Engineering a nanobody against an HxlR-type protein

The target is a bacterial HTH hxlR-type domain-containing protein.

Target sequence: MPKKSNRGVEVNPYHYILQCLGGKWKMTLLHEIHTFGKIRFNQTLKVLPISEKVLSQQLKELIDDGLIRSTSYDVIPPKVEYRLTEAGNELIPALDIFYIWAIRQMTDKGIPIDADNFVVHLSEKYVDSLREYIKEENLFQAAQRKRNAKNE

Starting nanobody, numbered sequentially along the chain: QVQLVESGGGLVQAGGSLRLSCAASGFTVDDYRIRWYRQAPGKEREWVAAIDPGDDGTYYADSVKGRFTISRDNAKNTVYLQMNSLKPEDTAVYYCNVPVRTEKRRIKEYWGQGTQVTVSA

The predicted pose of the binder on its target:
Amino acid sequence: MPKKSNRGVEVNPYHYILQCLGGKWKMTLLHEIHTFGKIRFNQTLKVLPISEKVLSQQLKELIDDGLIRSTSYDVIPPKVEYRLTEAGNELIPALDIFYIWAIRQMTDKGIPIDADNFVVHLSEKYVDSLREYIKEENLFQAAQRKRNAKNE
Amino acid sequence: QVQLVESGGGLVQAGGSLRLSCAASGFTVDDYRIRWYRQAPGKEREWVAAIDPGDDGTYYADSVKGRFTISRDNAKNTVYLQMNSLKPEDTAVYYCNVPVRTEKRRIKEYWGQGTQVTVSA
């Protein structure tokens, strides 16, 4: 039998970023945890359109990559919470830049941002640009409600 | 109904100390991430500090790290910001903030009215 190589991990930083964040829900989950400080599995299933299988796998991957940790409390009923690690918290400002960039691109291209699914992010370090988009989105929502009320 | 009320601001000499309070009602402060922000005249509101639910972690902007301490008193349902070694640059209105999920997927932020901190040279 050939012996398995013990080569180290690939050191290309973009491949490492994709390993850590490559998943449809990983960046959303990191922001969700950052916003509230913690999340729980069943509560997350109720608020995100994510399958149980995908949520379980992506939380496990985030734990394995050292971006989040789980805490089990010795209480009844049993309680498991997911929180950011220091490494996970350090990543949030970069995710905010991606988020702001994506909103600007989607807006410029006329791609609608679903207001009912728009998660308000309050980056502790990059709030001004995101806050401007939040204000503009809220005005759009108010105008849409006025139009809907007029057509009743 | 969620409400936040800040107090404890005032005028203080550089190098002095103040403790700000954020008294909360309509929710349990231990269950939520609570944040402090500040806004100096003519500037945008900036983040200062945060405390995780269950006192699991505290976080600070680089400009206040080592001088400010955020803490929680669950019996009084109140969050504090202890501000030491104050500088004129710390002059601002200080606000506390709580993000709450109101409807499915929608997040609303609640803000207090703010408390003025003025640091004289």

All structures, and the effect of every change on binding, are computed predictions rather than measurements.

The first design makes two changes in CDR3 of the starting nanobody, Arg101Tyr and Arg105Leu. Predicted affinity goes down sharply. Binder Arg101 originally forms a salt bridge with target Glu32, while binder Arg105 hydrogen-bonds to the target's Asn117 and Val47 backbone. The variant cannot be placed reliably, so its contacts are unknown and either change could be responsible. The starting sequence remains the current lead.

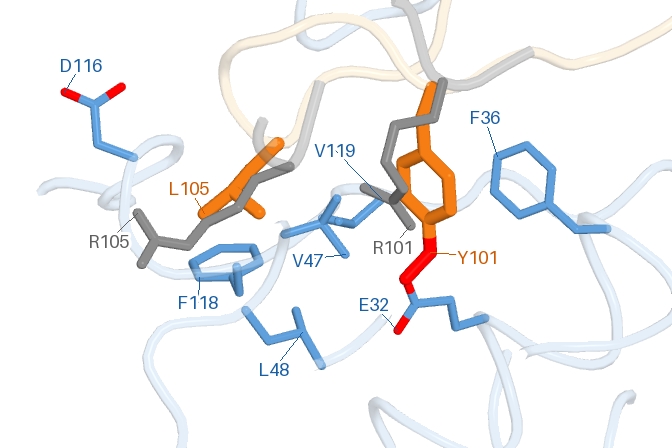
Arg101Tyr and Arg105Leu near target Glu32, Phe36 and Val47, with old side chains gray, new ones orange and target residues blue. Dashes in these pictures mark polar contacts in a single prediction; the text counts only contacts that most of the models share.

The next design combines Arg35Ser in CDR1 with Arg106Thr and Ile107Tyr in CDR3. The predicted effect is weaker binding. Tyr107 keeps the contacts with target Thr35 and Phe36 and adds hydrogen bonds to the target backbone at Val120 and Leu122, while binder position 106 stays peripheral. Ser35, however, loses the arginine's hydrogen bond to the backbone of target Thr35. That loss may outweigh the gains: added contacts need not make a better design.

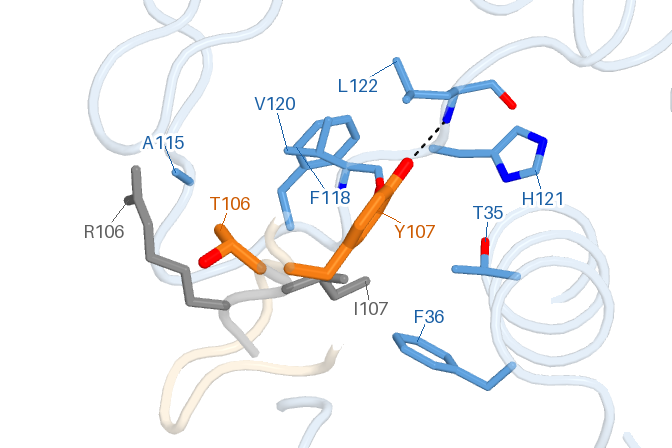
Ile107Tyr and Arg106Thr with target Thr35, Phe36, Val120 and Leu122.

A design with Arg33Gln in CDR1, Asp56Asn in CDR2 and Arg106Phe is expected to come out far behind the current lead. Binder Arg33 pairs with target Glu124, and binder Asp56 with target Arg69 and Arg83. Neutral amides can hydrogen-bond but cannot replace salt bridges, which may be why no dependable complex emerges.

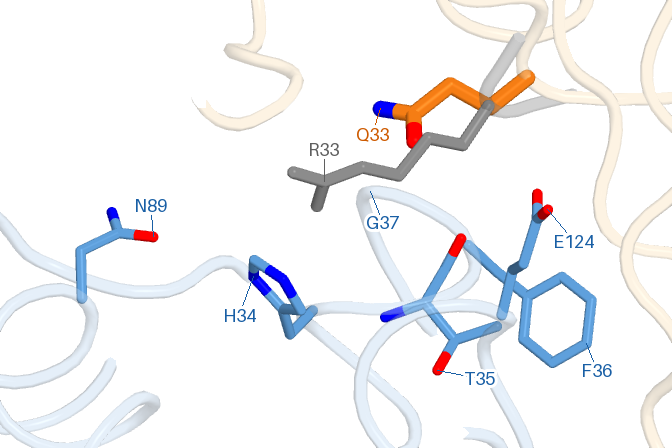
Arg33Gln with target His34, Phe36 and Glu124.

With the current lead as the baseline, Arg101Tyr plus Ile107Val greatly lowers predicted affinity. Both original side chains rest against target Phe36. Valine shortens one and tyrosine removes the other's charge, plausibly loosening CDR3, although the new arrangement is too uncertain to inspect.

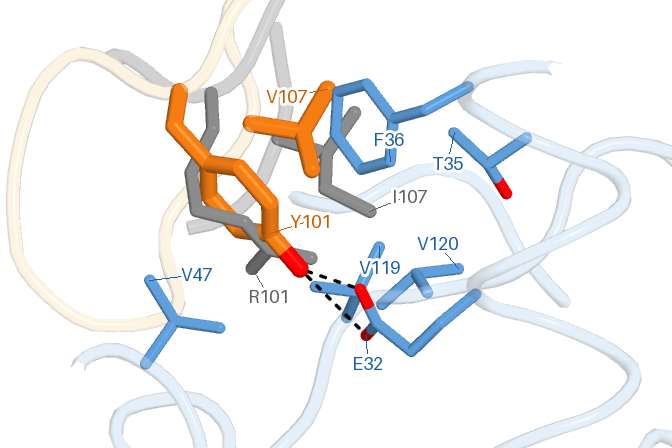
Arg101Tyr and Ile107Val with target Glu32, Thr35 and Phe36.

The binder with Pro53Ser and Asp56Trp, both in CDR2, is predicted to bind less avidly than the current lead. Ser53 still hydrogen-bonds to target Arg83 but gives up proline's packing against target Gly37 and Lys38. Trp56 lies against the same arginine, without aspartate's salt bridges to it and to target Arg69. Bulk seems a poor substitute for negative charge here, though the serine may share the cost.

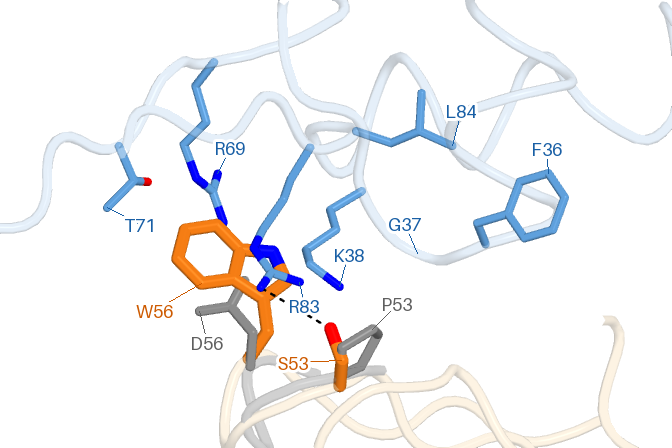
Pro53Ser and Asp56Trp with target Gly37, Lys38, Arg69 and Arg83.

Given Arg101Tyr, Thr102Ile and Ile107Val in CDR3, expected binding is greatly diminished. Binder Thr102 has no consistent partner on the target, and making it hydrophobic does not rescue the other two changes. Again the nanobody finds no clear binding position.

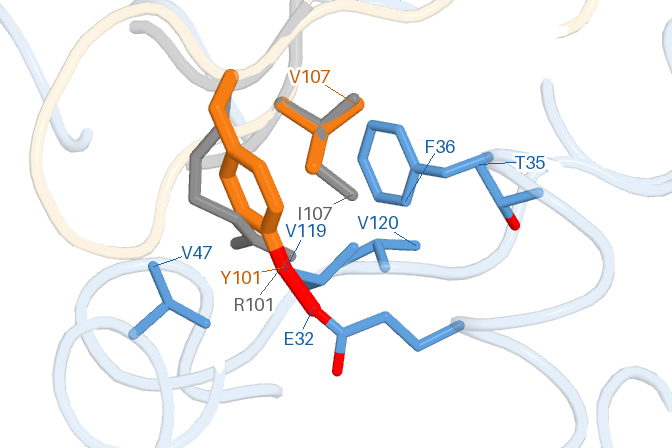
Arg101Tyr and Ile107Val with target Glu32, Phe36 and Val47.

For the variant with Arg33Tyr and Arg35His in CDR1 and Lys104Asp in CDR3, predicted affinity falls steeply. The two arginines hydrogen-bond to the target backbone at His34 and Thr35, and neither ring reproduces their flexible reach and full positive charge. Binder Lys104 only grazes target Lys46. The CDR1 losses are the more obvious explanation, but there is no trustworthy structure to confirm it.

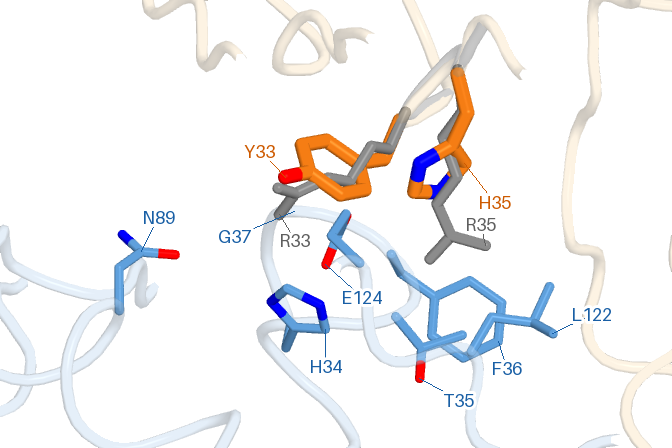
Arg33Tyr and Arg35His, with the variant laid onto the earlier design's pose, near target His34, Thr35 and Glu124.

The expected effect of Arg33Gln with Arg106His is much weaker binding. Binder Arg106 merely brushes target Ala115 and Gln141, whereas binder Arg33 supplies packing, a hydrogen bond and a salt bridge. The variant's placement is unresolved, but suspicion falls mainly on position 33.

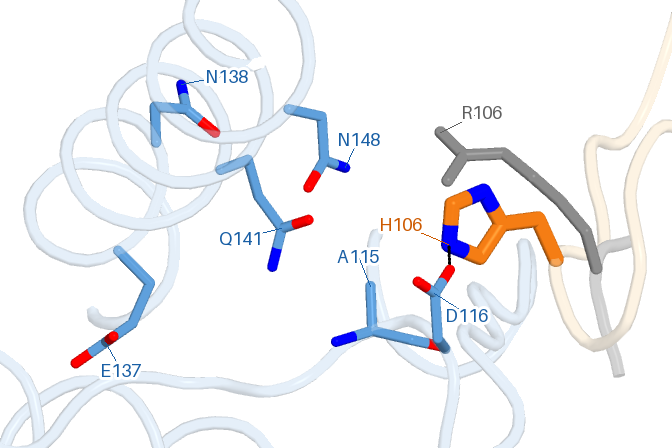
Arg106His with target Ala115, Asp116 and Gln141.

If Lys104Met and Arg105Val are tested together, the prediction is that they will fall far behind the current lead. Valine's side chain cannot make the hydrogen bonds of binder Arg105, and may be too short to fit well against target Val47. The methionine also removes a charge from CDR3. The two effects cannot be separated, and no reliable complex is obtained.

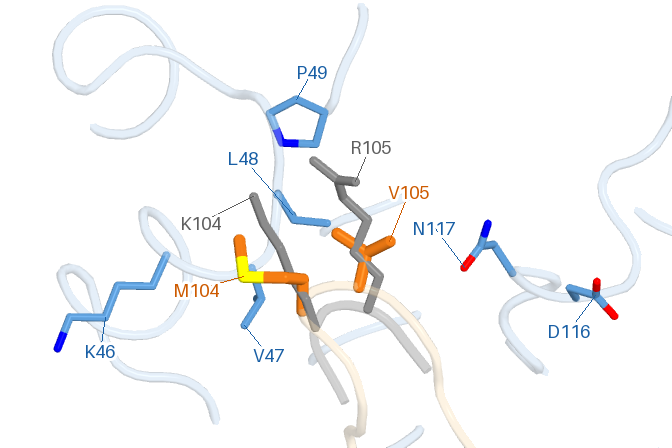
Lys104Met and Arg105Val with target Lys46, Val47, Pro49 and Asn117.

Relative to the current lead, Arg33Thr with Ile107Glu lowers computed affinity severely. Threonine cannot form the salt bridge to target Glu124, and glutamate puts a charge where a nonpolar side chain met target Thr35 and Phe36. Either could account for the lack of a well-defined binding mode.

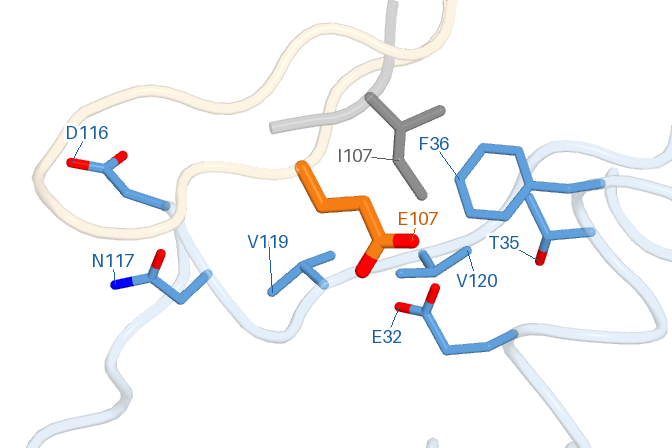
Ile107Glu with target Glu32, Thr35 and Phe36.

The binder with Asp52Ser in CDR2 and Arg101Tyr is expected to bind far less avidly than the current lead. Binder Asp52 sits only at the fringe of target Gly37 and Arg83. Like each earlier Tyr101 design, this one cannot be positioned with confidence, which points toward the missing salt bridge with target Glu32.

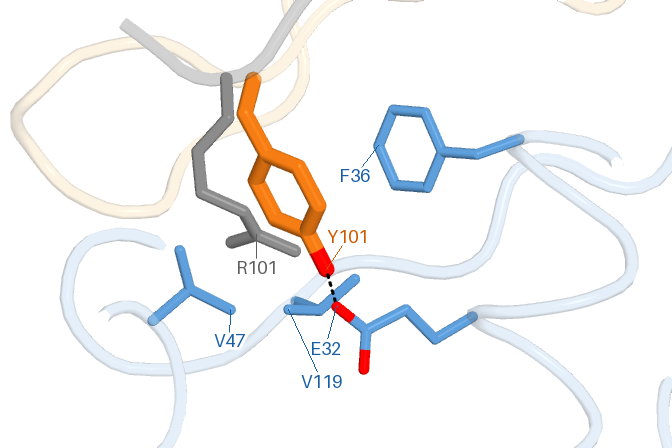
Arg101Tyr with target Glu32, Phe36, Val47 and Val119.

Given Arg105Leu and Ile107Pro in CDR3, modelled binding is improved. Leu105 trades arginine's hydrogen bonds for nonpolar contact with target Val47, Leu48 and Val119, and its backbone hydrogen-bonds to that of target Asp116. Pro107 preserves the contacts with target Thr35 and Phe36 and may stiffen the loop. Binder Lys104 now meets target Asp116, while binder Arg101 leaves target Val47. Leucine is therefore acceptable at 105, at least alongside proline, suggesting that Arg101Tyr was the liability in the first design. Both changes are carried forward as the current lead.

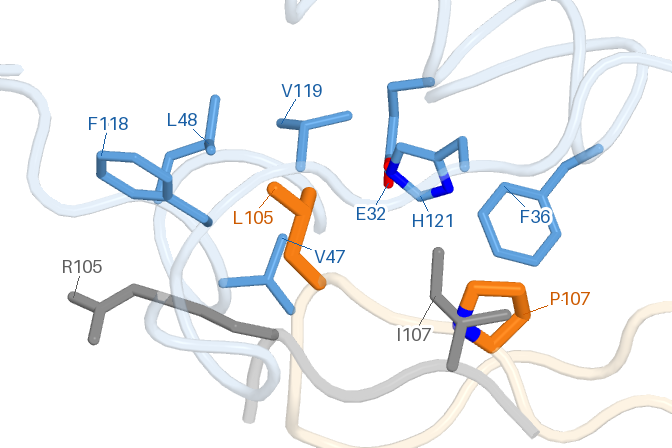
Arg105Leu and Ile107Pro with target Phe36, Val47, Leu48 and Val119.

With Glu103Tyr, Lys104Met and Arg106Ser added to this CDR3, predicted affinity drops sharply. Of the three original residues, only Lys104 makes substantial contact, with target Asp116. Its charge may matter beside that acid, but these sparse contacts do not explain so large a loss, and the variant's own are uncertain.

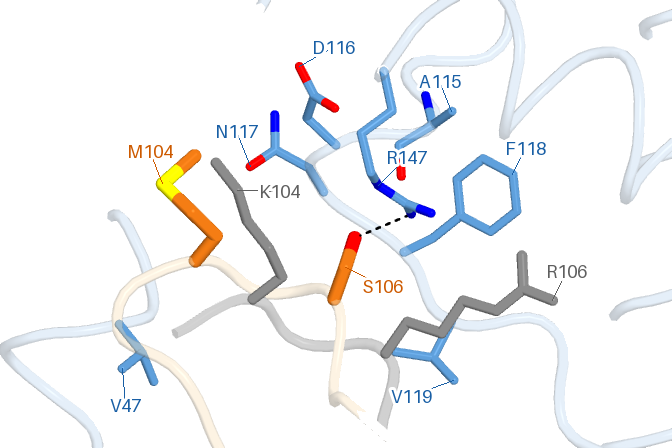
Lys104Met and Arg106Ser with target Ala115, Asp116 and Asn117.

The expected effect of Arg101Tyr, Pro107Val and Glu109Gln, all in CDR3, is that binding gets much weaker. Binder Glu109 hardly reaches target Leu122, so losing the bridge to target Glu32, or the newly acquired proline, is the likelier cause. No convincing complex forms.

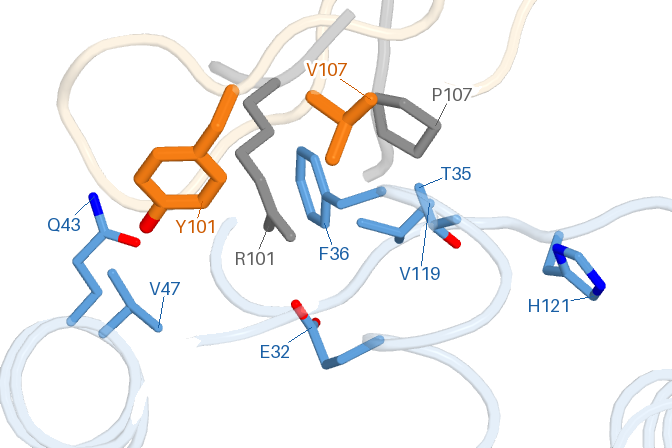
Arg101Tyr and Pro107Val with target Glu32, Thr35, Phe36 and Gln43.

A design with Asp52Asn in CDR2 and Thr102Asp and Glu109Gln in CDR3 is predicted to come out ahead of the current lead. None of these positions touches the target more than lightly, before or after, so their contacts do not explain the gain. The nanobody does shift: its framework Glu44 meets target Asp128, and its Arg101 regains target Val47. Binder Arg33 leaves target Phe36 and moves its hydrogen bond from the backbone of target His34 to the side chain, while binder Lys104 parts from target Asp116. No single change can take the credit, and all three join the current lead.

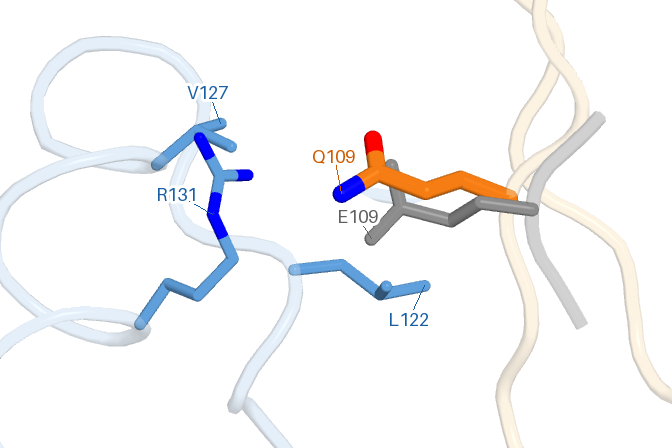
Glu109Gln with target Leu122, Val127 and Arg131.

Against this baseline, Arg101His with Pro107Phe greatly reduces predicted affinity. The nanobody moves again. His101 lies against target Pro49, having lost the arginine's salt bridge to target Glu32, and Phe107 meets target Pro49 and Phe118 where proline met Val119. Binder Leu105 also loses target Lys46 and Val47. The missing charge, the larger ring at 107, or both may displace the loop.

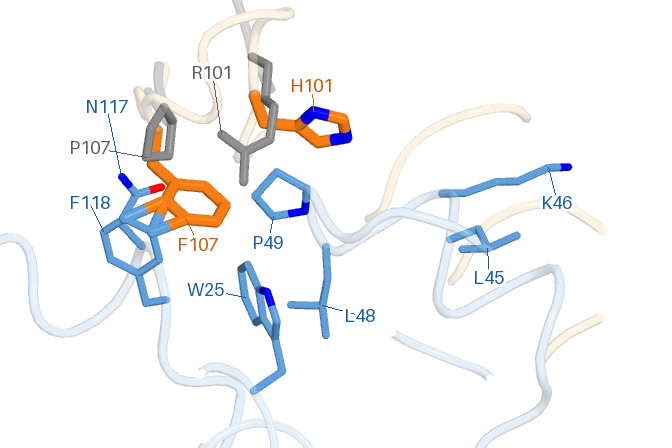
Arg101His and Pro107Phe, with the old binder laid onto the new pose, near target Pro49 and Phe118.

The binder with Pro53Tyr in CDR2 and Leu105Phe in CDR3 is computed to bind far less avidly than the current lead. Locally little is lost: Tyr53 still contacts target Gly37, Lys38 and Arg83, and Phe105 still contacts target Lys46 and Val47. But the nanobody shifts, separating its framework Tyr37 from target Glu124 and breaking the salt bridge between its Arg45 and target Asp128. The bulkier rings may fit only at the expense of these distant contacts.

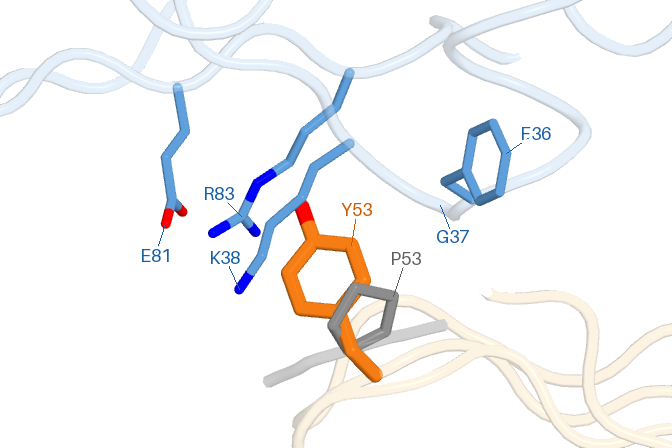
Pro53Tyr with target Gly37, Lys38 and Arg83.

The best design overall carries Asp52Asn, Thr102Asp, Arg105Leu, Ile107Pro and Glu109Gln. It is predicted to bind far better than the starting nanobody, with moderate confidence in the modelled interface.

Final sequence: QVQLVESGGGLVQAGGSLRLSCAASGFTVDDYRIRWYRQAPGKEREWVAAINPGDDGTYYADSVKGRFTISRDNAKNTVYLQMNSLKPEDTAVYYCNVPVRDEKLRPKQYWGQGTQVTVSA

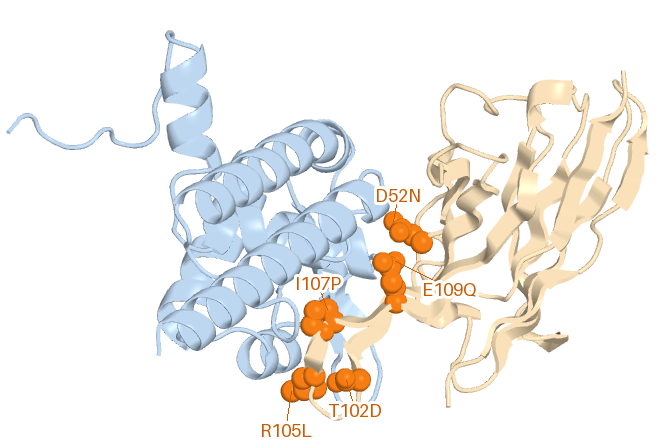
The final complex, with the target pale blue, the binder pale orange and side chains that differ from the start as orange spheres.

Against this target, the predictions favor a charged anchor in each CDR: binder Arg33 against target Glu124 and His34, binder Asp56 against target Arg69 and Arg83, and binder Arg101 against target Glu32. Binder Arg35 also pairs with target Glu124 in the final complex. Every design replacing one of these four is predicted to fare worse, though always with other changes present. The framework contributes too, with Tyr37 and Trp47 at target Glu124, Trp111 at target Val127 and Arg45 at target Asp128.

Around the anchors, the predictions favor modest nonpolar side chains: Pro53 by target Gly37 and Lys38, Pro99 by target Thr35 and Phe36, Leu105 by target Val47 and Pro107 by target Val119. They disfavor designs that neutralize an anchor, replace binder Lys104 or Arg106, or put aromatic rings at binder positions 53, 105 or 107. The peripheral positions 52, 102 and 109, changed together, offer safer room for adjustment.